Substitutions in a nanobody designed against a RelE/ParE family toxin

The target is a type II toxin-antitoxin system RelE/ParE family toxin from the Terrabacteria group.

Target sequence, possibly a single domain: MIVPKSVARDLKKLPRGDIARLFGTLESLASDPRPPGCVKLKTKDLGEYRVRVGSYRILYDIDDGELAVAIIAVKRRAEDTYKK

Starting nanobody, numbered sequentially along the chain: EVKLVESGGGLVQPGGSLRLSCAASGSGTRTFTTGWYRQTPGKQRDLVADIFLGIDPNYGDSVKGRFTISRDNTKNTVYLQMNSLKPEDTAVYYCYGTGSDGRDYWGQGTQVTVSS

All structures and outcomes here are computed predictions, and none is a laboratory measurement.

1. T98Y makes predicted binding weaker. The binder's Thr98, in CDR3, only grazes the target's Arg16, and with tyrosine the complex has no reliable pose. A rigid aromatic ring may be hard to accommodate here, and the starting design is retained.

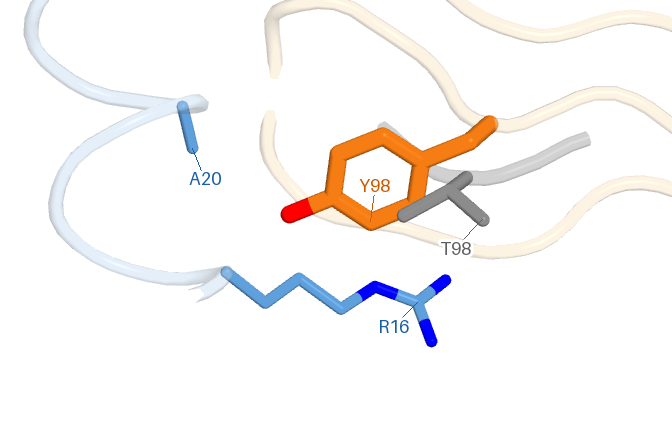
T98Y beside target Arg16 and Ala20, with the old side chain gray, the new one orange and target residues blue. Each close-up shows one of several predicted models, with close polar atoms joined by dashes; the description keeps to bonds found in a majority of the models.

2. The G102D variant is predicted to bind more tightly than the best design so far. Gly102, in CDR3, offers the target's Arg16 only a backbone hydrogen bond, whereas aspartate forms a salt bridge with it. The binder's Asp104 already pairs with this arginine, and the added carboxylate probably satisfies its positive charge more fully. G102D is carried forward.

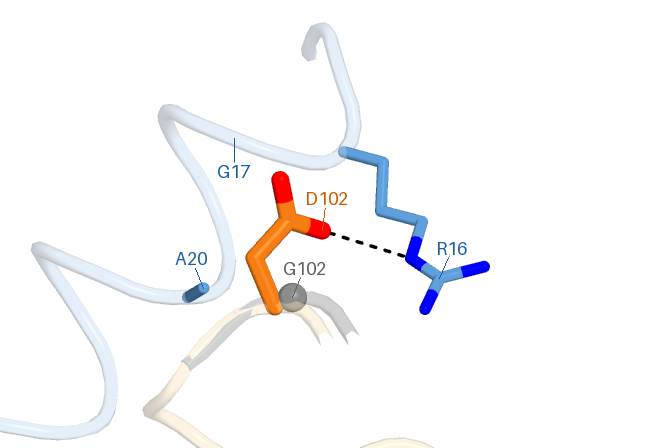
G102D with target Arg16, Gly17 and Ala20.

3. If the binder acquires R103Y, the complex is expected to be less stable. Arginine and tyrosine at this CDR3 position both make only marginal contact with the target's Arg16, so the contacts do not explain the loss. Arg103 stays.

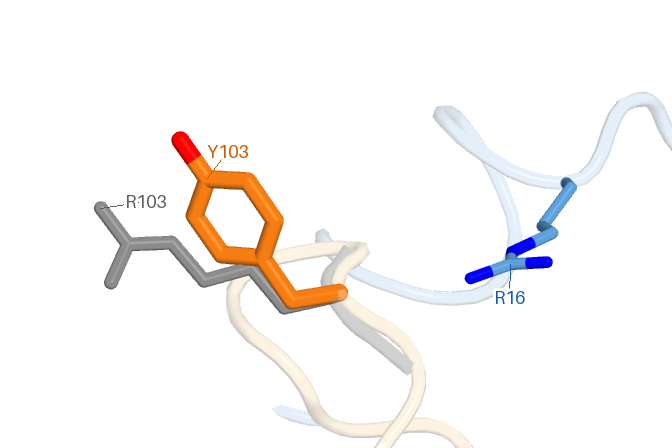
R103Y with target Arg16.

4. The predicted effect of S100W on binding is strongly detrimental. Ser100, in CDR3, rests against Phe23 on a target helix, and the tryptophan variant cannot be placed with confidence. Although aromatic rings often pack well together, a site that fits serine probably lacks room for an indole. The substitution is dropped.

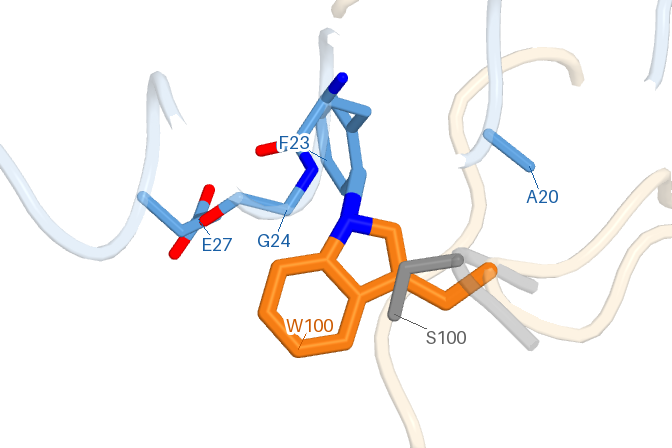
S100W with target Ala20, Phe23, Gly24 and Glu27.

5. Together, D56E, G99M and R103Y sharply lower predicted affinity. Beforehand, Asp56 in CDR2 forms a salt bridge with the target's Lys12, while Gly99 and Arg103 in CDR3 brush its Ala20 and Arg16, respectively. Afterwards no dependable pose remains. R103Y is unfavorable alone, but the effects of lengthening the acid and of replacing a flexible glycine cannot be separated. None is kept.

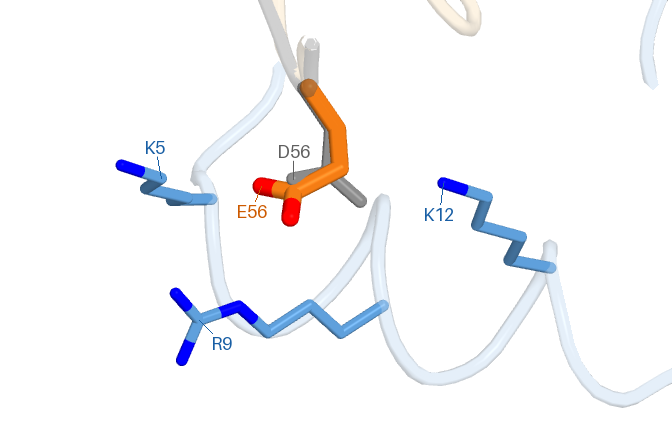
D56E with target Lys5, Arg9 and Lys12, the variant laid onto the earlier design's pose.

6. D56I makes predicted binding stronger. The binder gives up its salt bridge to the target's Lys12, but Ile56 packs against Ala8, Arg9 and Lys12, and the neighboring binder residue Ile55 gains contact with the target's Lys5. Lysine and arginine have hydrocarbon stems beneath their charged tips, and covering these may be worth more than an ion pair that competes with water. D56I joins G102D in the best design so far.

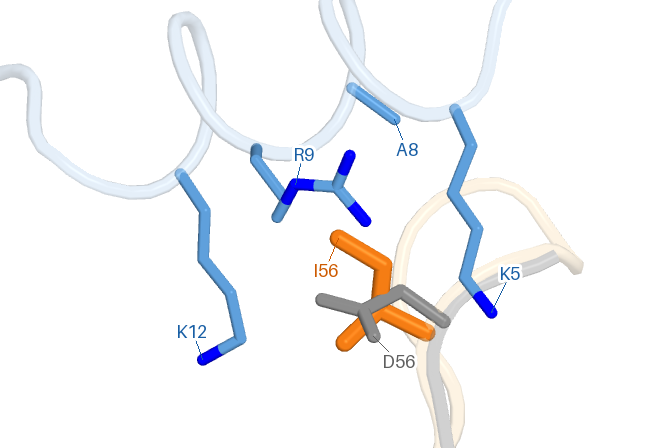
D56I with target Lys5, Ala8, Arg9 and Lys12.

7. The F32Y variant is predicted to bind about as tightly as the best design so far. Either ring at this CDR1 position lies against the target's Ile19, Ala20 and Phe23, suggesting that the hydroxyl is tolerated but adds little. Elsewhere, the binder's Thr98 loses the packing it has by now acquired against the target's Arg16. The variant is not adopted.

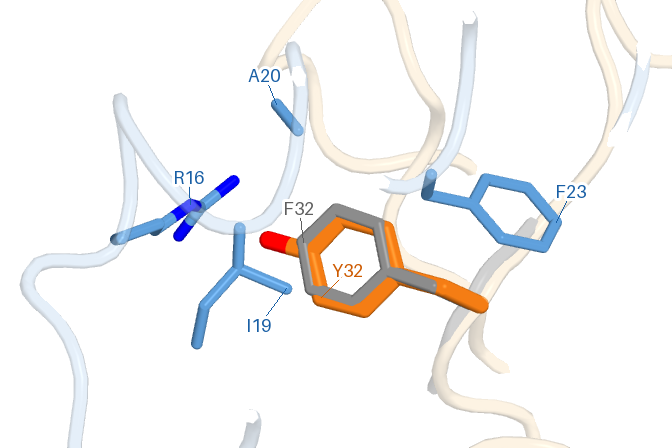
F32Y with target Arg16, Ile19, Ala20 and Phe23.

8. With R30L, F52D and D104E, the complex is expected to be far less stable. In the best design so far, Arg30 in CDR1 lies on the target's Phe23, Asp104 pairs with its Arg16, and Phe52 in CDR2 nestles among its Ala8, Leu11, Lys12 and Ile19. The variant has no credible pose. Placing a carboxylate in the largely nonpolar site of Phe52 is a plausible cause, though no substitution is isolated. All are discarded.

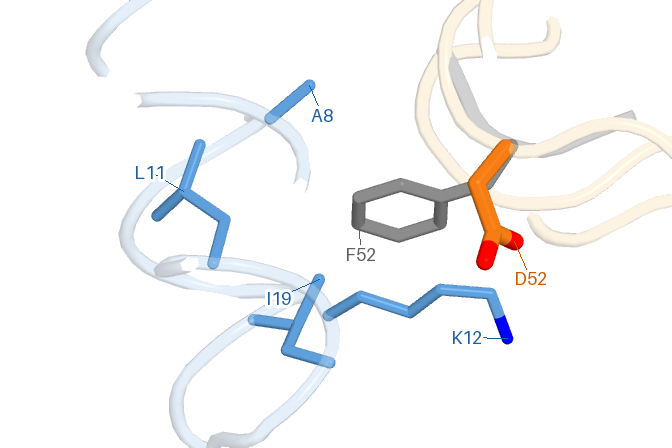
F52D with target Ala8, Leu11, Lys12 and Ile19, the variant laid onto the earlier design's pose.

9. The computed effect of L53P is strongly unfavorable. Leu53, in CDR2, spans the target's Ala8 and Phe23, which lie on different helices, and with proline the binding mode becomes uncertain. Proline has a shorter reach and constrains the backbone, so it may both remove packing and distort the loop. Leu53 is retained.

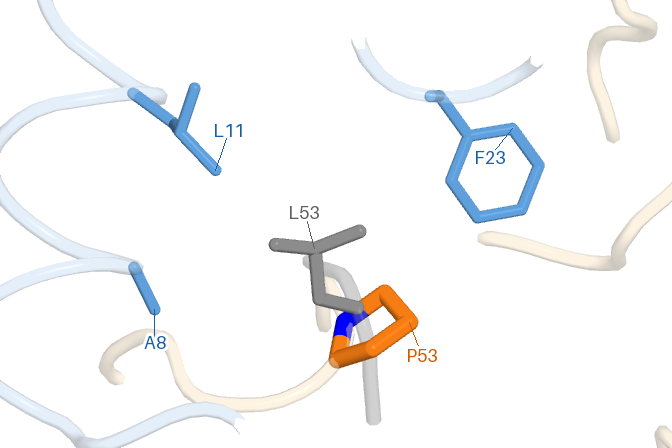
L53P with target Ala8, Leu11 and Phe23, the variant laid onto the earlier design's pose.

10. Combining R30I, I55T and T98I greatly lowers predicted affinity. Ile55, in CDR2, packs against the target's Val3, Lys5 and Ala8, whereas the smaller, more polar threonine merely skims Lys5 and Ala8. Ile30 keeps the arginine's contact with the target's Phe23 and also meets Glu27, while Ile98 lies against Arg16 as threonine does. The thinner packing at position 55 may contribute, but this variant cannot apportion the loss, and it is set aside.

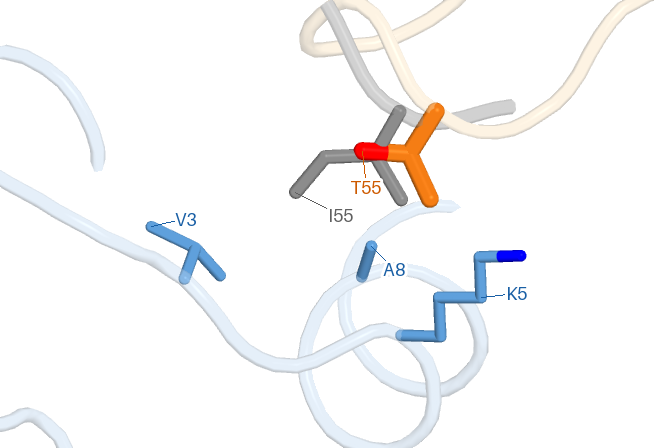
I55T with target Val3, Lys5 and Ala8.

11. R30I alone makes predicted binding much weaker, and so could account for much of the preceding result. Arg30 lies on the target's Phe23 and, in the starting design, also forms a salt bridge with its Glu27. The isoleucine variant yields no trustworthy pose. A short, branched, neutral side chain probably suits this pairing of a ring and an acid poorly. Arg30 stays.

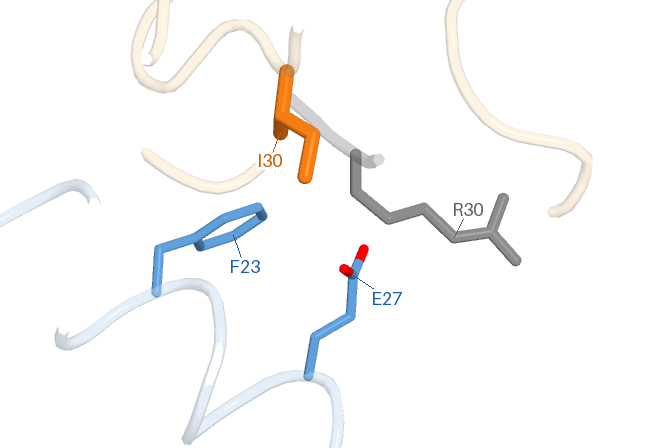
R30I with target Phe23 and Glu27.

12. The F52Y variant is predicted to bind far more loosely than the best design so far. The packing of Phe52 against the target's Ala8, Leu11, Lys12 and Ile19 gives way to an unresolved pose. Unlike position 32, this site seems to have no room or hydrogen-bonding partner for a hydroxyl. Phenylalanine is kept.

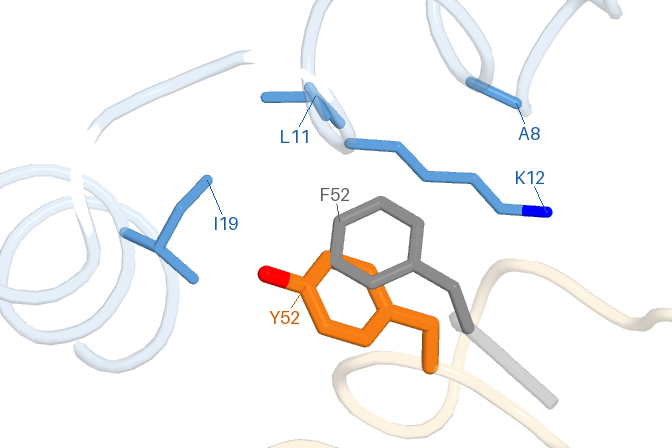
F52Y with target Ala8, Leu11, Lys12 and Ile19.

13. If the binder acquires F32G, S100W and D102G, the complex is expected to be much less stable. These substitutions remove the ring that covers the target's Ile19, Ala20 and Phe23, put bulk beside Phe23, and take away a carboxylate paired with Arg16. No reliable pose results. S100W is very damaging alone and D102G reverses an earlier gain, so the cost of F32G remains unknown. None is carried forward.

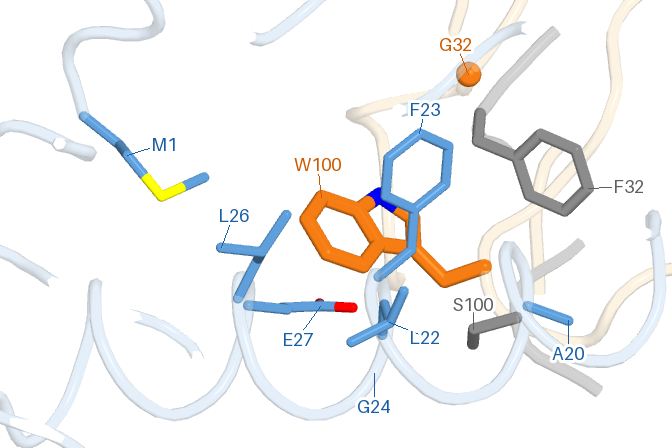
S100W and F32G with target Met1, Ala20, Leu22, Phe23, Gly24, Leu26 and Glu27.

14. The predicted effect of F52T is severely detrimental, and again the binder cannot be positioned with confidence. Threonine is probably too small and polar to fill the space that Phe52 occupies among the target's Ala8, Leu11, Lys12 and Ile19. Taken with F52Y, this suggests that the site requires both a close fit and a nonpolar surface. Phe52 remains.

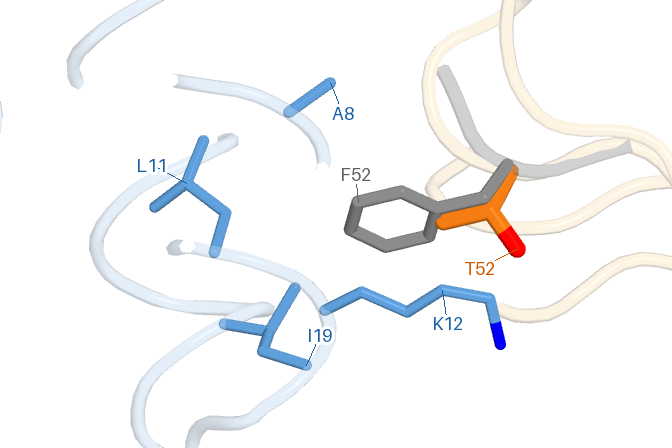
F52T with target Ala8, Leu11, Lys12 and Ile19, the variant laid onto the earlier design's pose.

15. R30K leaves predicted affinity essentially unchanged. Lysine preserves the arginine's packing on the target's Phe23 and also contacts Glu27. Both side chains are long, flexible and positively charged, which may be what this position requires. With no gain, Arg30 is retained.

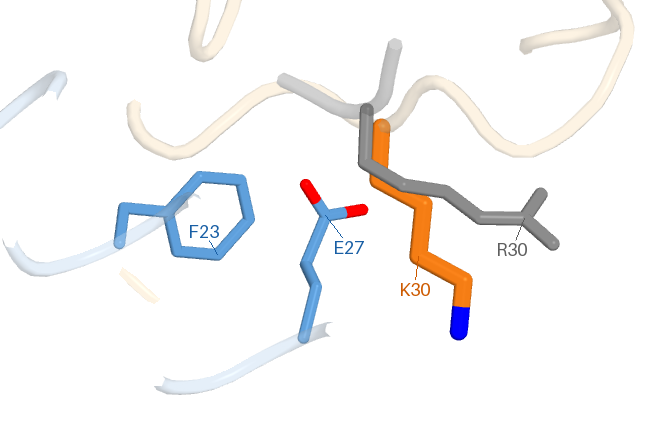
R30K with target Phe23 and Glu27.

16. S100G makes little difference to predicted binding. The packing of Ser100 against the target's Phe23 dwindles to glancing contacts with Ala20 and Phe23. Since glycine is tolerated and tryptophan is not, small size seems to matter more here than the contact itself. Serine stays.

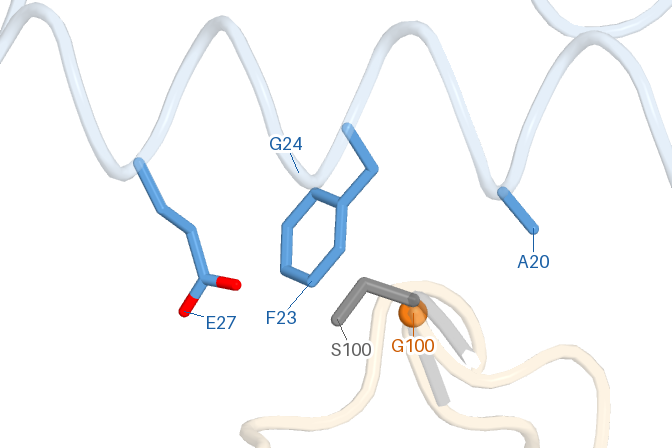
S100G with target Ala20, Phe23, Gly24 and Glu27.

17. The R30V variant is predicted to bind more loosely than the best design so far. Valine keeps the contact with the target's Phe23 and touches Glu27, much as lysine does, so contacts alone do not explain the difference. Like isoleucine, however, it is branched and uncharged, which suggests that length, positive charge or both are valuable. It is not kept.

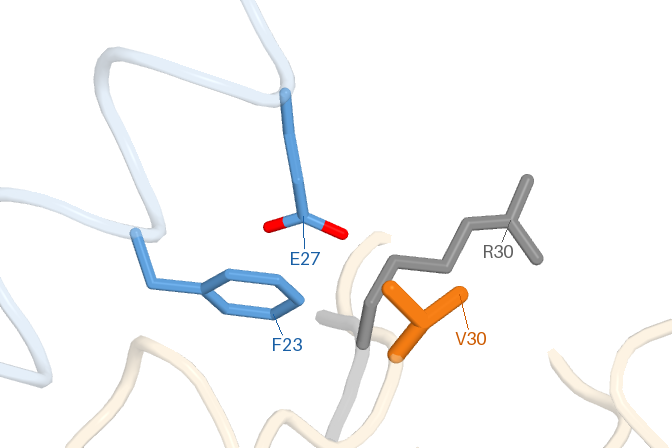
R30V with target Phe23 and Glu27.

18. With F32Y, T33L and T98R, the complex is expected to be more stable. Tyr32 keeps the ring's contacts with the target's Ile19, Ala20 and Phe23, and position 33 in CDR1 makes no persistent target contact as either threonine or leucine. Arg98 packs against the target's Arg16, as threonine does, but brings like charges close together, a repulsion that the binder's Asp102 and Asp104 may offset. The contacts do not explain the gain. F32Y is neutral alone and the other substitutions are not tested singly, so the credit belongs to the set, which is carried forward.

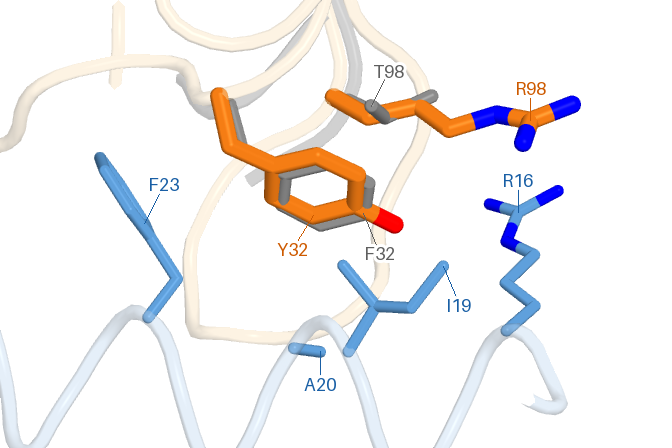
F32Y and T98R with target Arg16, Ile19, Ala20 and Phe23.

The best design overall carries F32Y, T33L, D56I, T98R and G102D. It is predicted to bind far better than the starting nanobody, and its interface is modelled with confidence.

Final sequence: EVKLVESGGGLVQPGGSLRLSCAASGSGTRTYLTGWYRQTPGKQRDLVADIFLGIIPNYGDSVKGRFTISRDNTKNTVYLQMNSLKPEDTAVYYCYGRGSDDRDYWGQGTQVTVSS

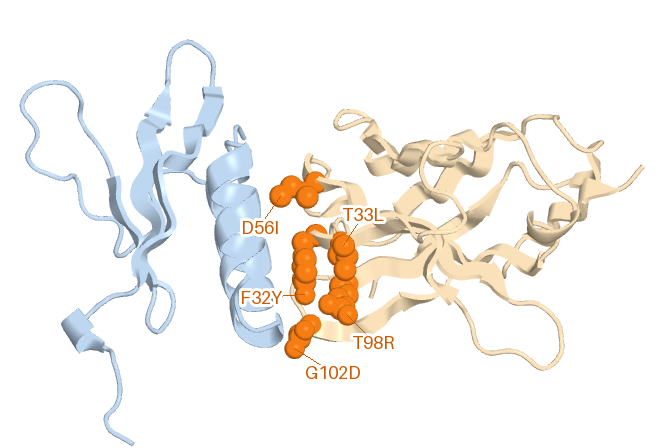
The whole final complex, with the target pale blue, the binder pale orange and side chains that differ from the start as orange spheres.

Against this target, the predictions favor nonpolar packing across the helical surface formed by its Ala8, Leu11, Ile19, Ala20 and Phe23. On the binder, that means phenylalanine at 52, leucine at 53, and either phenylalanine or tyrosine at 32. Isoleucines at 55 and 56 extend the packing to the target's Val3, Lys5 and Arg9, and at 56 isoleucine is preferred to a salt-bridging aspartate. Charge is favored elsewhere: aspartates at binder positions 102 and 104 pair with the target's Arg16, and a long basic side chain at 30 suits its Phe23 and Glu27. Binder position 100 is best kept small, while Leu33 and Arg98 are supported only in combination with Tyr32.

The predictions disfavor tyrosine or threonine at binder position 52, proline at 53, isoleucine or valine at 30, tryptophan at 100, and tyrosine at 98 or 103.